# Reading a minibinder's interface, mutation by mutation

Our starting design is a 73-residue minibinder with three helices, modelled against a peptidase C39-like domain-containing protein from Phyllobacteriaceae. Every structure and every effect on binding here comes from computation rather than experiment.

Target sequence: MRLVKQLHRHLPDQGIYGDCARTVIACLLDLDPEDVPHAHRELAAGEQQEMHDAFLLDRGILRISIPVQIAEIEKALEWGAYYAKGMPYVLAGTSRTGVNHVVIAHGREIIWDPSLTDAGIIGPCDDGLYWFELLVRPL

Starting binder: SLSLPPVDDFDEEDRFIIEILFDQLKNNKKLAEQFIKFVEHLEKEGGGDEFSERLIRIFERIAEYLTEYFKEQ

Predicted structure:
């Protein structure tokens, strides 16, 4: 796993679109972040997920996205630890700066935060859910 | 409008995961086919140190539902 920071903050009023999602993919796959697709524009609902799912499948990698209906971050990490024992996972929630954000976790710990502001995860996403994302090789 | 066989042997949290993930995967056949292949691999080789038995049972149930769903399509 590479430990790299995202290249862009999320400042859409300035035309700058945060790239935490492609950055955690790059970390987990030992890629340069610029080799993982990122849109420098506002995306339609589901469009980023489709783009990243296609990129991953082209490399023989399946992303499994697991929703968790829990309010407290510590409890959400306990569930991540129950489900993905030895596997690092992506945790999606709301950051300290108030945006949906992703970090890399292992067990009950956030082990890497790609944010340039050390924003972390403080609560569920704006849909009320945490999302655990597992990157696996089916064959 | 999720039409699933009973999930009586799963607690409420695991049933939520099964319902949501099945609904997402049934609407993306390419991902669903890869998911089914992955679960078949897990059944043959086990989860080892990476996946809990609890998560494997969830995945197995979802793969069963997806297999039945696509037989009817």
């Amino acid at each position: 796993m590479r430990l790299v920071k995202q290249l862009h903050r999320h400042l859409p009023d300035q035309g700058i679109y945060g790239d935490c999602a492609r950055t955690v993919i790059a970390c987990l796959l030992d890629l340069d972040p610029e080799d993982v697709p990122h849109a420098h524009r506002e995306l339609a609902a589901g469009e980023q997920q489709e783009m990243h799912d296609a990129f991953l499948l082209d490399r023989g990698i399946l992303r499994i996205s697991i929703p968790v209906q829990i309010a407290e971050i510590e409890k959400a990490l306990e569930w991540g630890a129950y489900y993905a024992k030895g596997m690092p996972y992506v945790l999606a929630g709301t950051s300290r700066t108030g945006v949906n954000h992703v970090v890399i976790a292992h067990g009950r710990e956030i082990i890497w935060d790609p944010s340039l502001t050390d924003a972390g995860i403080i609560g569920p996403c704006d849909d009320g859910l945490y999302w655990f994302e597992l990157l696996v090789r089916p064959l | 409008s999720l039409s699933l066989p009973p999930v009586d042997d799963f607690d409420e949290e695991d049933r939520f995961i099964i319902e949501i993930l099945f609904d997402q995967l049934k609407n993306n056949k390419k991902l669903a086919e890869q998911f089914i292949k992955f679960v078949e691999h897990l059944e043959k080789e086990g989860g080892g140190d990476e996946f809990s038995e609890r998560l494997i049972r969830i995945f197995e149930r979802i793969a069963e539902y997806l297999t039945e769903y696509f037989k009817e399509q």

The binder's first helix lies along the target's Ile66, Pro67 and Trp79. Its second covers target Leu57, Leu62 and Ile64. The following loop makes backbone hydrogen bonds with target Tyr83, Lys85 and Gly86, and the third helix leans on that same tyrosine.

Each mutant is built from, and compared with, the best binder so far, which we call the reference.

## E13Q

Q: Should E13Q bind the target worse than the reference?

A: No, it should bind better, by prediction. In the first helix, binder Glu13 simply rests against target Trp79. Gln13 keeps that contact, reaches target Val68, and hydrogen-bonds to the backbone of Pro67 and Gln69. An amide can donate hydrogen bonds where a carboxylate cannot, which may explain the gain. This mutant becomes the reference.

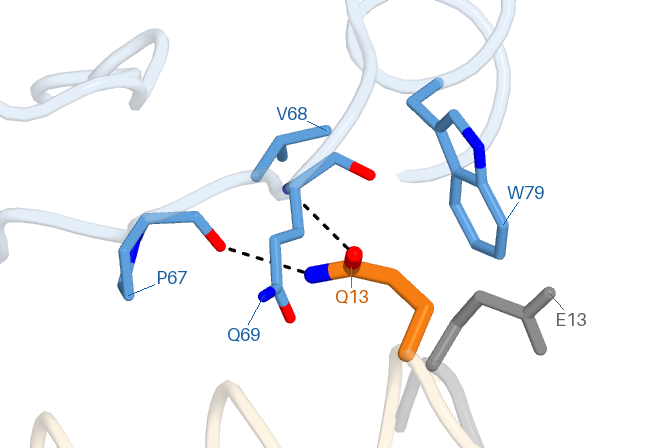
E13Q beside target Pro67, Val68, Gln69 and Trp79, with the old side chain gray, the new one orange and target residues blue. Throughout, dashed lines are the polar contacts of just the one model drawn; some don't hold up in repeat predictions, and the text doesn't count them.

## D11G, L21F, F35S and E50D

Q: Would these four mutations make the binder better?

A: Probably not; it looks far worse, and the model cannot place it reliably. Binder Asp11, Leu21 and Glu50 only graze the target, whereas Phe35 covers target Leu62 and Ile64. Putting a small polar serine on that greasy patch is a plausible culprit, though it is not tested alone.

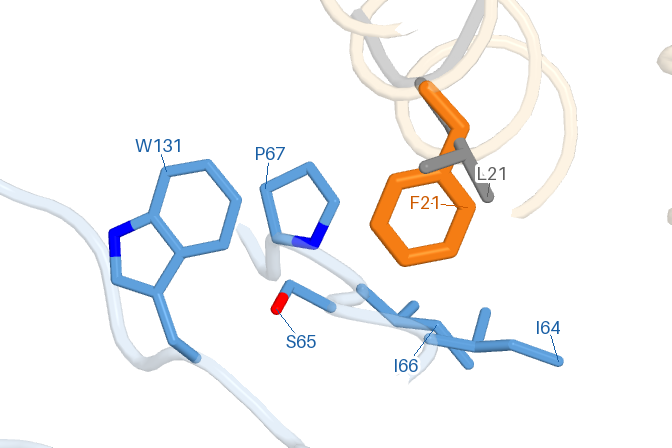
L21F, overlaid on the earlier pose, near target Ile64, Ser65, Ile66 and Trp131.

## I17F, F35A, L55I and F59I

Q: True or false: this combination would boost affinity.

A: False; predicted affinity drops sharply. Binder Phe17 reaches more of the target than Ile17, adding Ile64 and Pro67. But Ala35 nearly loses touch with the target, and binder positions 55 and 59 both let go of target Ile66. Thinner coverage of this hydrophobic strand probably outweighs the gain.

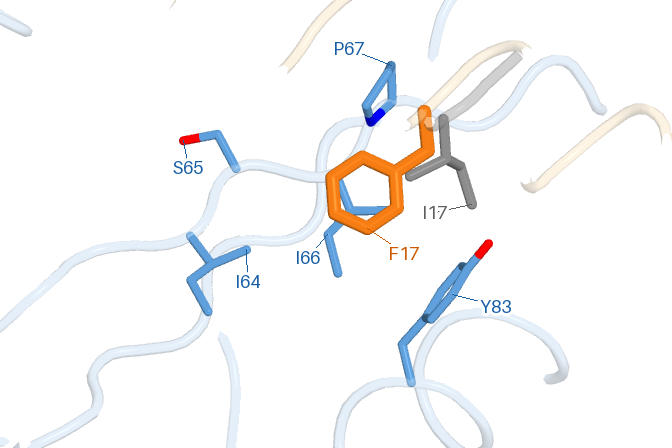
I17F beside target Ile64, Ile66, Pro67 and Tyr83.

## F51R

Q: Is F51R expected to bind worse than the reference?

A: Yes, far worse, with no trustworthy placement on the target. From the loop, binder Phe51 nestles against target Met87, Leu134 and Val136. That nonpolar surface offers a charge no partner, so arginine is probably costly to bury there.

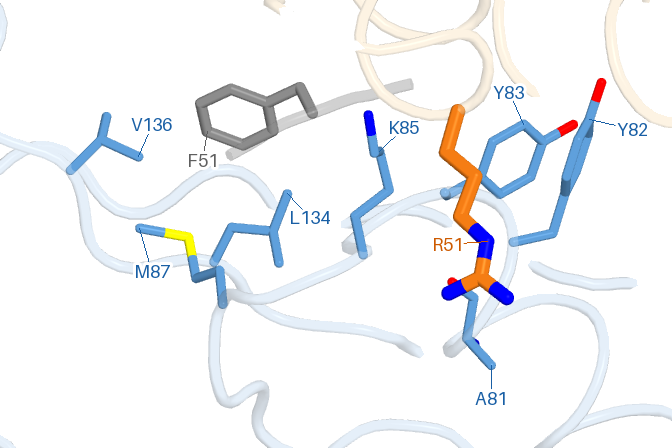
F51R, overlaid on the earlier pose, near target Met87, Leu134 and Val136.

## L21F, Q34M, F35M and R54E

Q: Would this set improve the binder?

A: Probably not; it looks worse. Binder Phe21 meets target Ile64, Met34 spreads from target Leu57 to Leu62 and Pro138, and Met35 keeps the old ring's partners. Binder Glu54 adds a hydrogen bond to target Tyr82. Meanwhile, the first helix loses some contacts, including Ile17 with target Tyr83. With so many gains, the contacts do not clearly explain the decline.

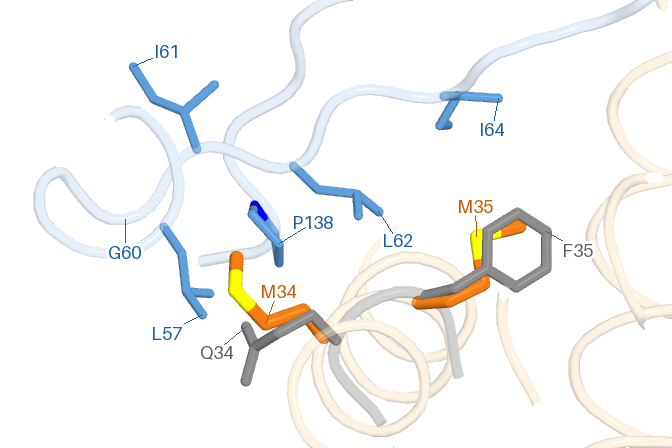
Q34M and F35M beside target Leu57, Leu62, Ile64 and Pro138.

## H41R and F51Y

Q: True or false: this pair would raise affinity.

A: True, predicted affinity goes up. Binder His41, in the second helix, only brushes target Pro138, while the longer Arg41 hydrogen-bonds to the backbone of target Arg137. Binder Tyr51 keeps an aromatic ring on target Met87 and Leu134, though it loses Val136. Either mutation could be responsible, and both enter the reference.

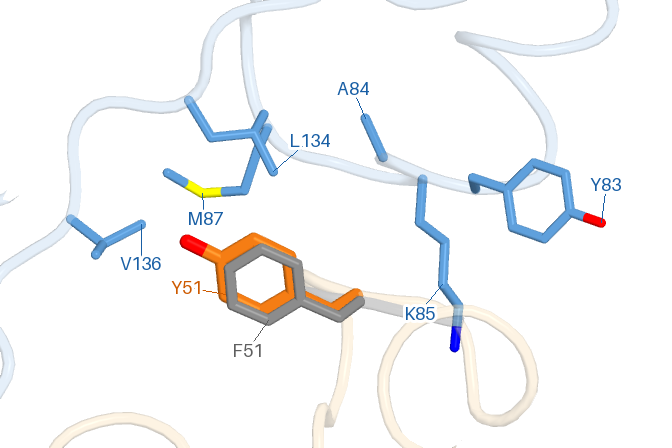
F51Y beside target Met87, Leu134 and Val136.

## D14P, F16E, I20V and R54H

Q: Should this mutant bind worse than the reference?

A: Yes, the prediction is much worse, and the binder shifts position. Binder Asp14 loses its hydrogen bond to target Tyr83, and positions 16 and 20 come away from target Pro67. Binder His54 touches target Tyr82 but gives up Tyr83. Stripping nonpolar surface from the first helix while adding a helix-disrupting proline likely loosens its hold.

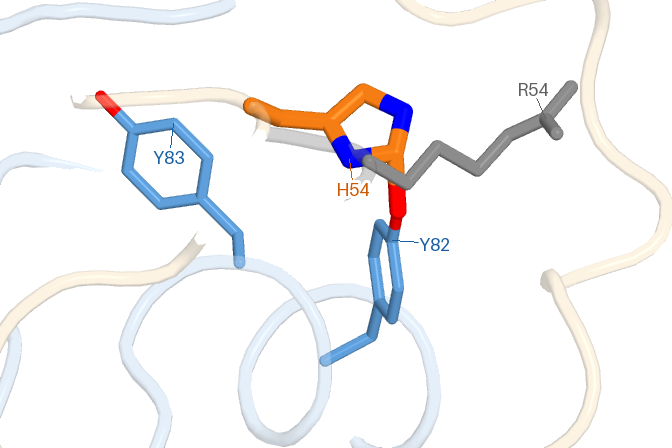
R54H beside target Tyr82 and Tyr83.

## Q13D, D14S, F16L and S52A

Q: Would these mutations make a better binder?

A: Probably not; it looks far worse, and its position becomes uncertain. In the reference, binder Gln13 bonds to the target backbone, Phe16 covers target Pro67, Gln69 and Leu129, and Asp14 and Ser52 bond to target Tyr83. With all of these changed together, none can be singled out.

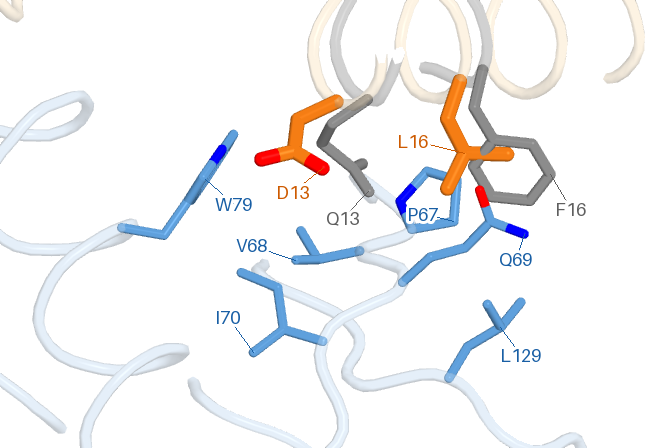
Q13D and F16L, overlaid on the earlier pose, near target Pro67, Gln69 and Leu129.

## D49K and E50F

Q: True or false: these loop mutations would strengthen binding.

A: False; predicted affinity stays about level. Binder position 49 loses its backbone hydrogen bond to target Gly86. Binder Phe50 keeps the glutamate's links to target Gly86 and Met87 and adds a backbone bond to Lys85. This stretch binds largely through its main chain, which may explain its tolerance. The reference stands.

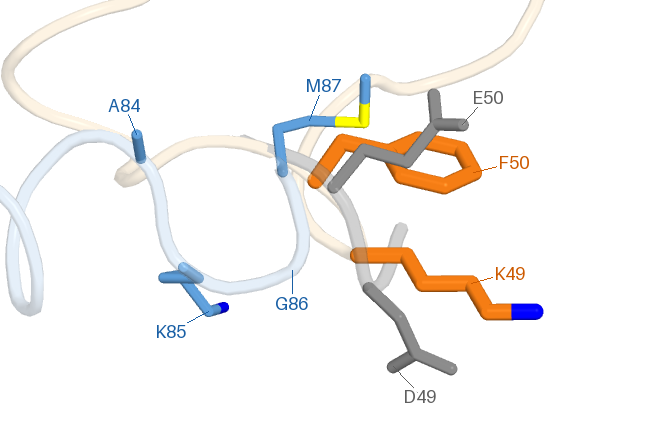
D49K and E50F beside target Lys85, Gly86 and Met87.

## S52A and L55G

Q: Is this pair predicted to bind worse than the reference?

A: Yes, far worse. Binder Ser52 and Leu55 both hold target Tyr83 in the reference. Now Ala52 only skims target Lys85, Gly55 has no lasting contact, and binder Arg54 stops resting on the tyrosine. Glycine removes a hydrophobic side chain and tends to weaken helices, making it the likelier cause.

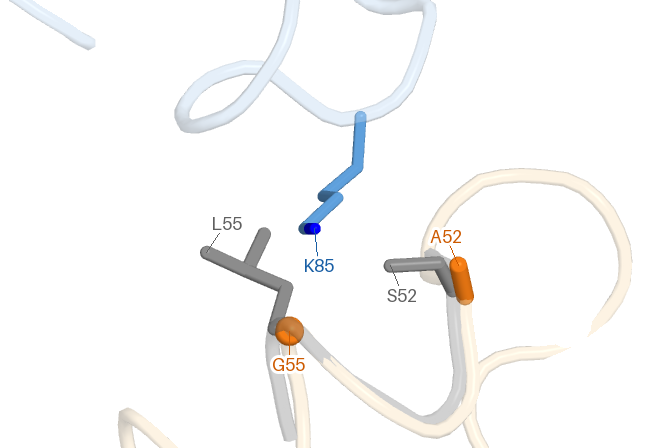
S52A and L55G near target Lys85, with the old binder overlaid on the new pose.

## S1Q, Q24K, L25F and S52A

Q: Would this quartet make the binder better?

A: Probably, yes. Binder position 24 trades contact with target Trp131 for a salt bridge to Asp53. Binder Phe25 just reaches target Leu62, and Gln1 stays clear. Binder Ala52 lacks serine's hydroxyl but keeps the backbone bond to target Tyr83 and fits against Tyr82 and Lys85, so alanine can work here.

The salt bridge is an appealing explanation, but it is not isolated. All four mutations carry forward.

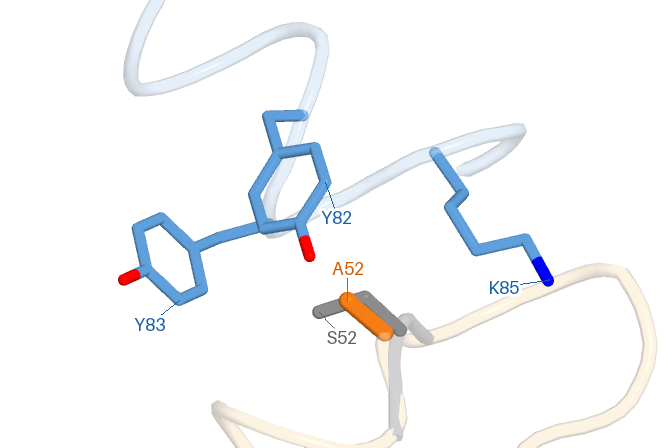
S52A beside target Tyr82, Tyr83 and Lys85.

## K37R

Q: True or false: K37R would boost affinity.

A: False; computed affinity is about the same. In the binder's second helix, lysine and arginine alike only graze target Pro138 and Leu139. The swap keeps the charge and finds no new partner, so Lys37 stays.

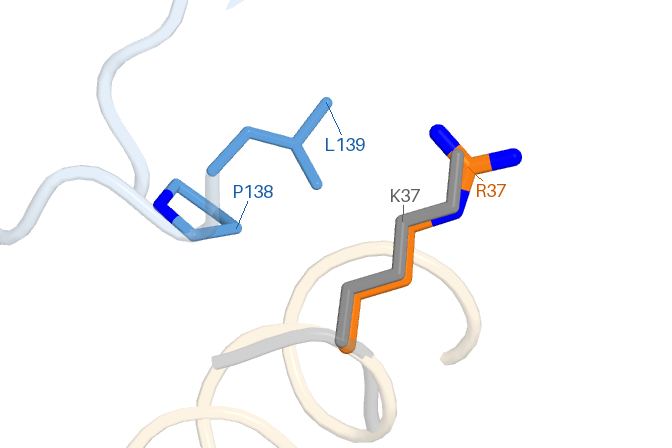
K37R near target Pro138 and Leu139.

## Q13D and R54E

Q: Should these two mutations leave binding worse than the reference?

A: No, the prediction is about the same. Binder Asp13 replaces glutamine's bonds to the target backbone with a hydrogen bond to target Gln69. Binder Glu54 moves its hydrogen bond from target Tyr83 to Tyr82 and touches both rings. These substitute bonds may compensate, so an acid is not ruled out at either position. The reference is unchanged.

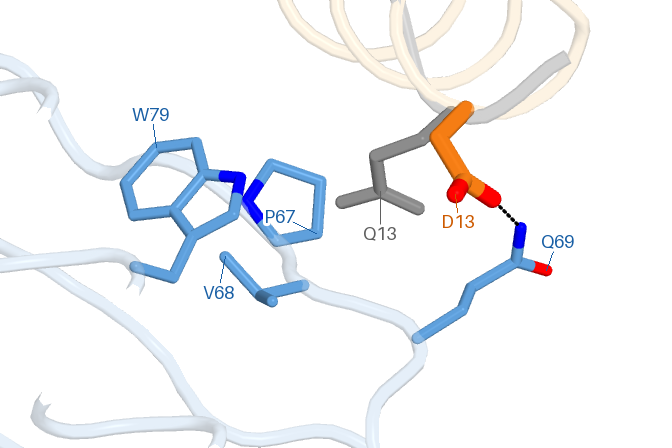
Q13D beside target Pro67, Val68, Gln69 and Trp79.

## A52M and L55M

Q: Would this pair of methionines improve the binder?

A: Probably not; it looks worse. Binder Met55 keeps target Tyr83 and adds Trp79. Binder Met52, however, loses alanine's close fit and its backbone bond to target Tyr83. A long side chain may keep the loop from settling, although either mutation could contribute.

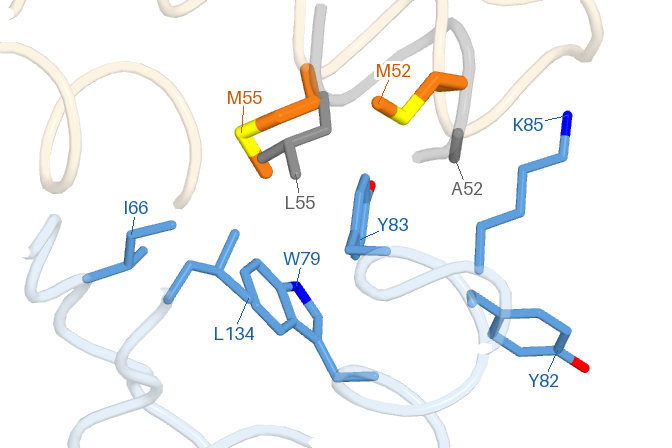
A52M and L55M near target Trp79, Tyr82, Tyr83 and Lys85.

## L55Y

Q: True or false: L55Y would increase affinity.

A: False; predicted affinity falls steeply. Binder Tyr55 touches target Tyr83 just as leucine does, but neighboring Ala52 loses target Tyr82, and the distant Gln13 and Lys30 lose contacts too. The bulkier ring may nudge the whole binder out of its seat, though the contact changes are modest for so large a drop.

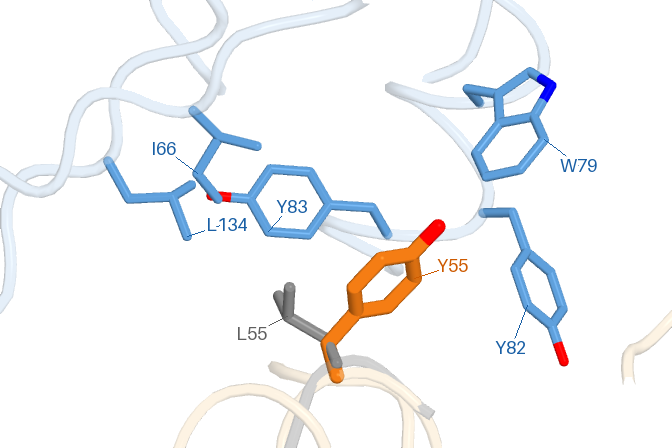
L55Y near target Ile66, Trp79, Tyr82 and Tyr83.

## Q13E, I20K, E50D and A52V

Q: Is this mutant expected to bind worse than the reference?

A: Yes, worse. Binder Glu13 bonds to target Trp79 instead of the backbone of Pro67 and Gln69, undoing the earlier favorable mutation. Binder Val52 stays in contact but loses the backbone bond to target Tyr83. Binder Lys20 and Asp50 keep their partners, target Pro67 and Met87. The lost backbone bonds plausibly share the blame.

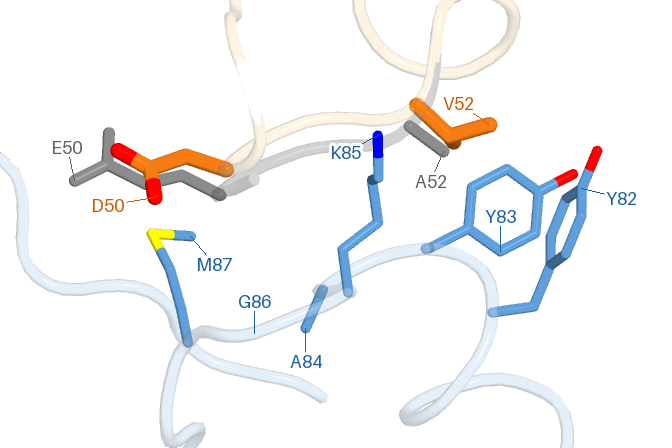
A52V and E50D beside target Tyr82, Tyr83, Lys85 and Met87.

## D14M, I20W, L21V and L55V

Q: Would these mutations give a better binder?

A: Probably not; it looks far worse, with no dependable docking position. Binder Asp14 and Leu21 make only glancing contacts in the reference, while Ile20 rests on target Pro67 and Leu55 on target Tyr83. Tryptophan could crowd the first site and valine underfill the second, but both ideas are conjecture.

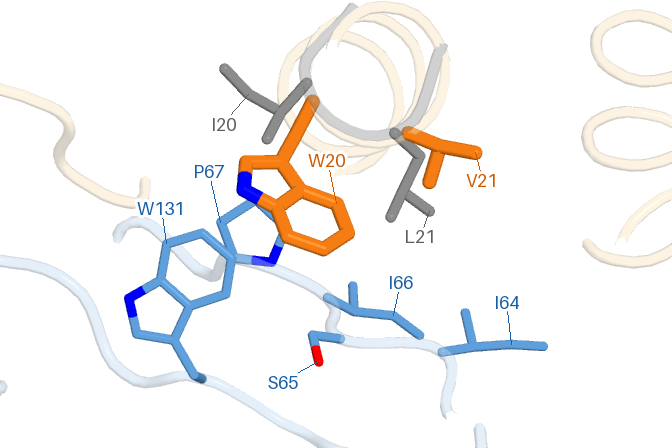
I20W and L21V, overlaid on the earlier pose, near target Ile64, Ile66, Pro67 and Trp131.

## Q13P, L21Y, K30R and R41Y

Q: True or false: this set would boost affinity.

A: False; predicted affinity drops a long way, and the binder moves. Binder Tyr21 bonds to the backbone of target Ser65, and Arg30 gains a salt bridge to target Asp58. Yet binder Pro13 and Tyr41 lose their hold, while Phe16 and Ile17 slip off target Pro67 and Ile66, respectively. The new polar links apparently cannot make up for those losses.

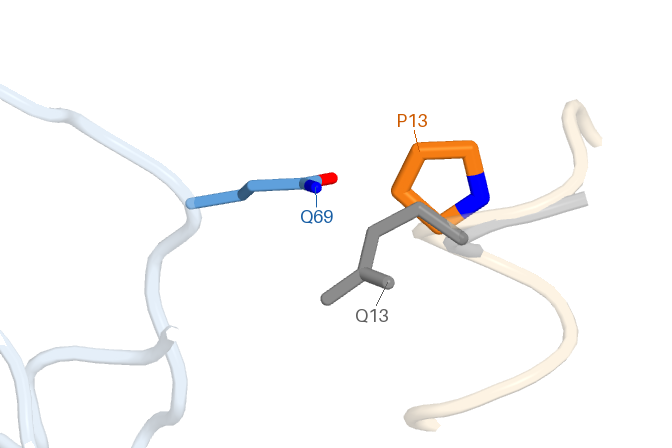
Q13P near target Gln69, with the old binder overlaid on the new pose.

## What this target wants

The best design carries S1Q, E13Q, Q24K, L25F, H41R, F51Y and S52A. It is predicted to bind far better than the starting design, with a confidently modelled interface.

Final binder: QLSLPPVDDFDEQDRFIIEILFDKFKNNKKLAEQFIKFVERLEKEGGGDEYAERLIRIFERIAEYLTEYFKEQ

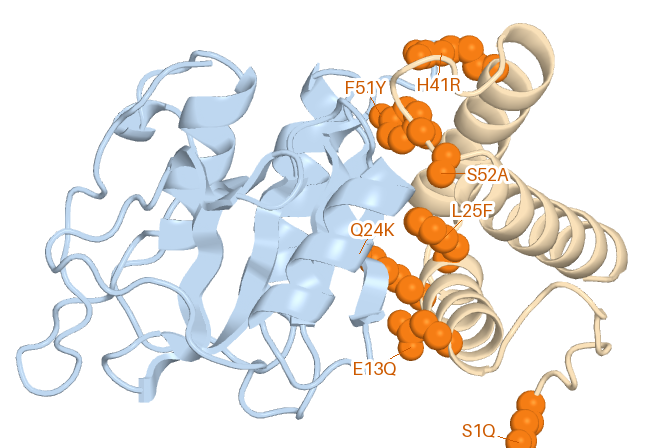
The final complex, with the target pale blue, the binder pale orange and side chains that differ from the start as orange spheres.

The predictions favor a broad hydrophobic face. Binder Phe16, Ile17 and Ile20 cover the target around Ile66 and Pro67, while Phe35, Phe38 and Phe59 converge on target Ile64. Binder position 51 suits phenylalanine or tyrosine against target Met87 and Leu134. Around target Tyr83, the favored binder residues are a small one at 52 and leucine at 55. Every mutant replacing that leucine fares worse, though only tyrosine is tested alone.

At the edges, the predictions favor polar side chains with a partner in reach: binder Gln13 for the backbone of target Pro67 and Gln69, Lys24 for target Asp53, and Arg41 for the backbone of target Arg137. Only glutamine's benefit is isolated. Binder positions 37, 49 and 50 appear more forgiving.

The clearest things to avoid in the binder are arginine at 51 and tyrosine at 55. On evidence from combined mutations, the predictions also disfavor shrinking Phe35, enlarging residue 52 and placing proline in the first helix.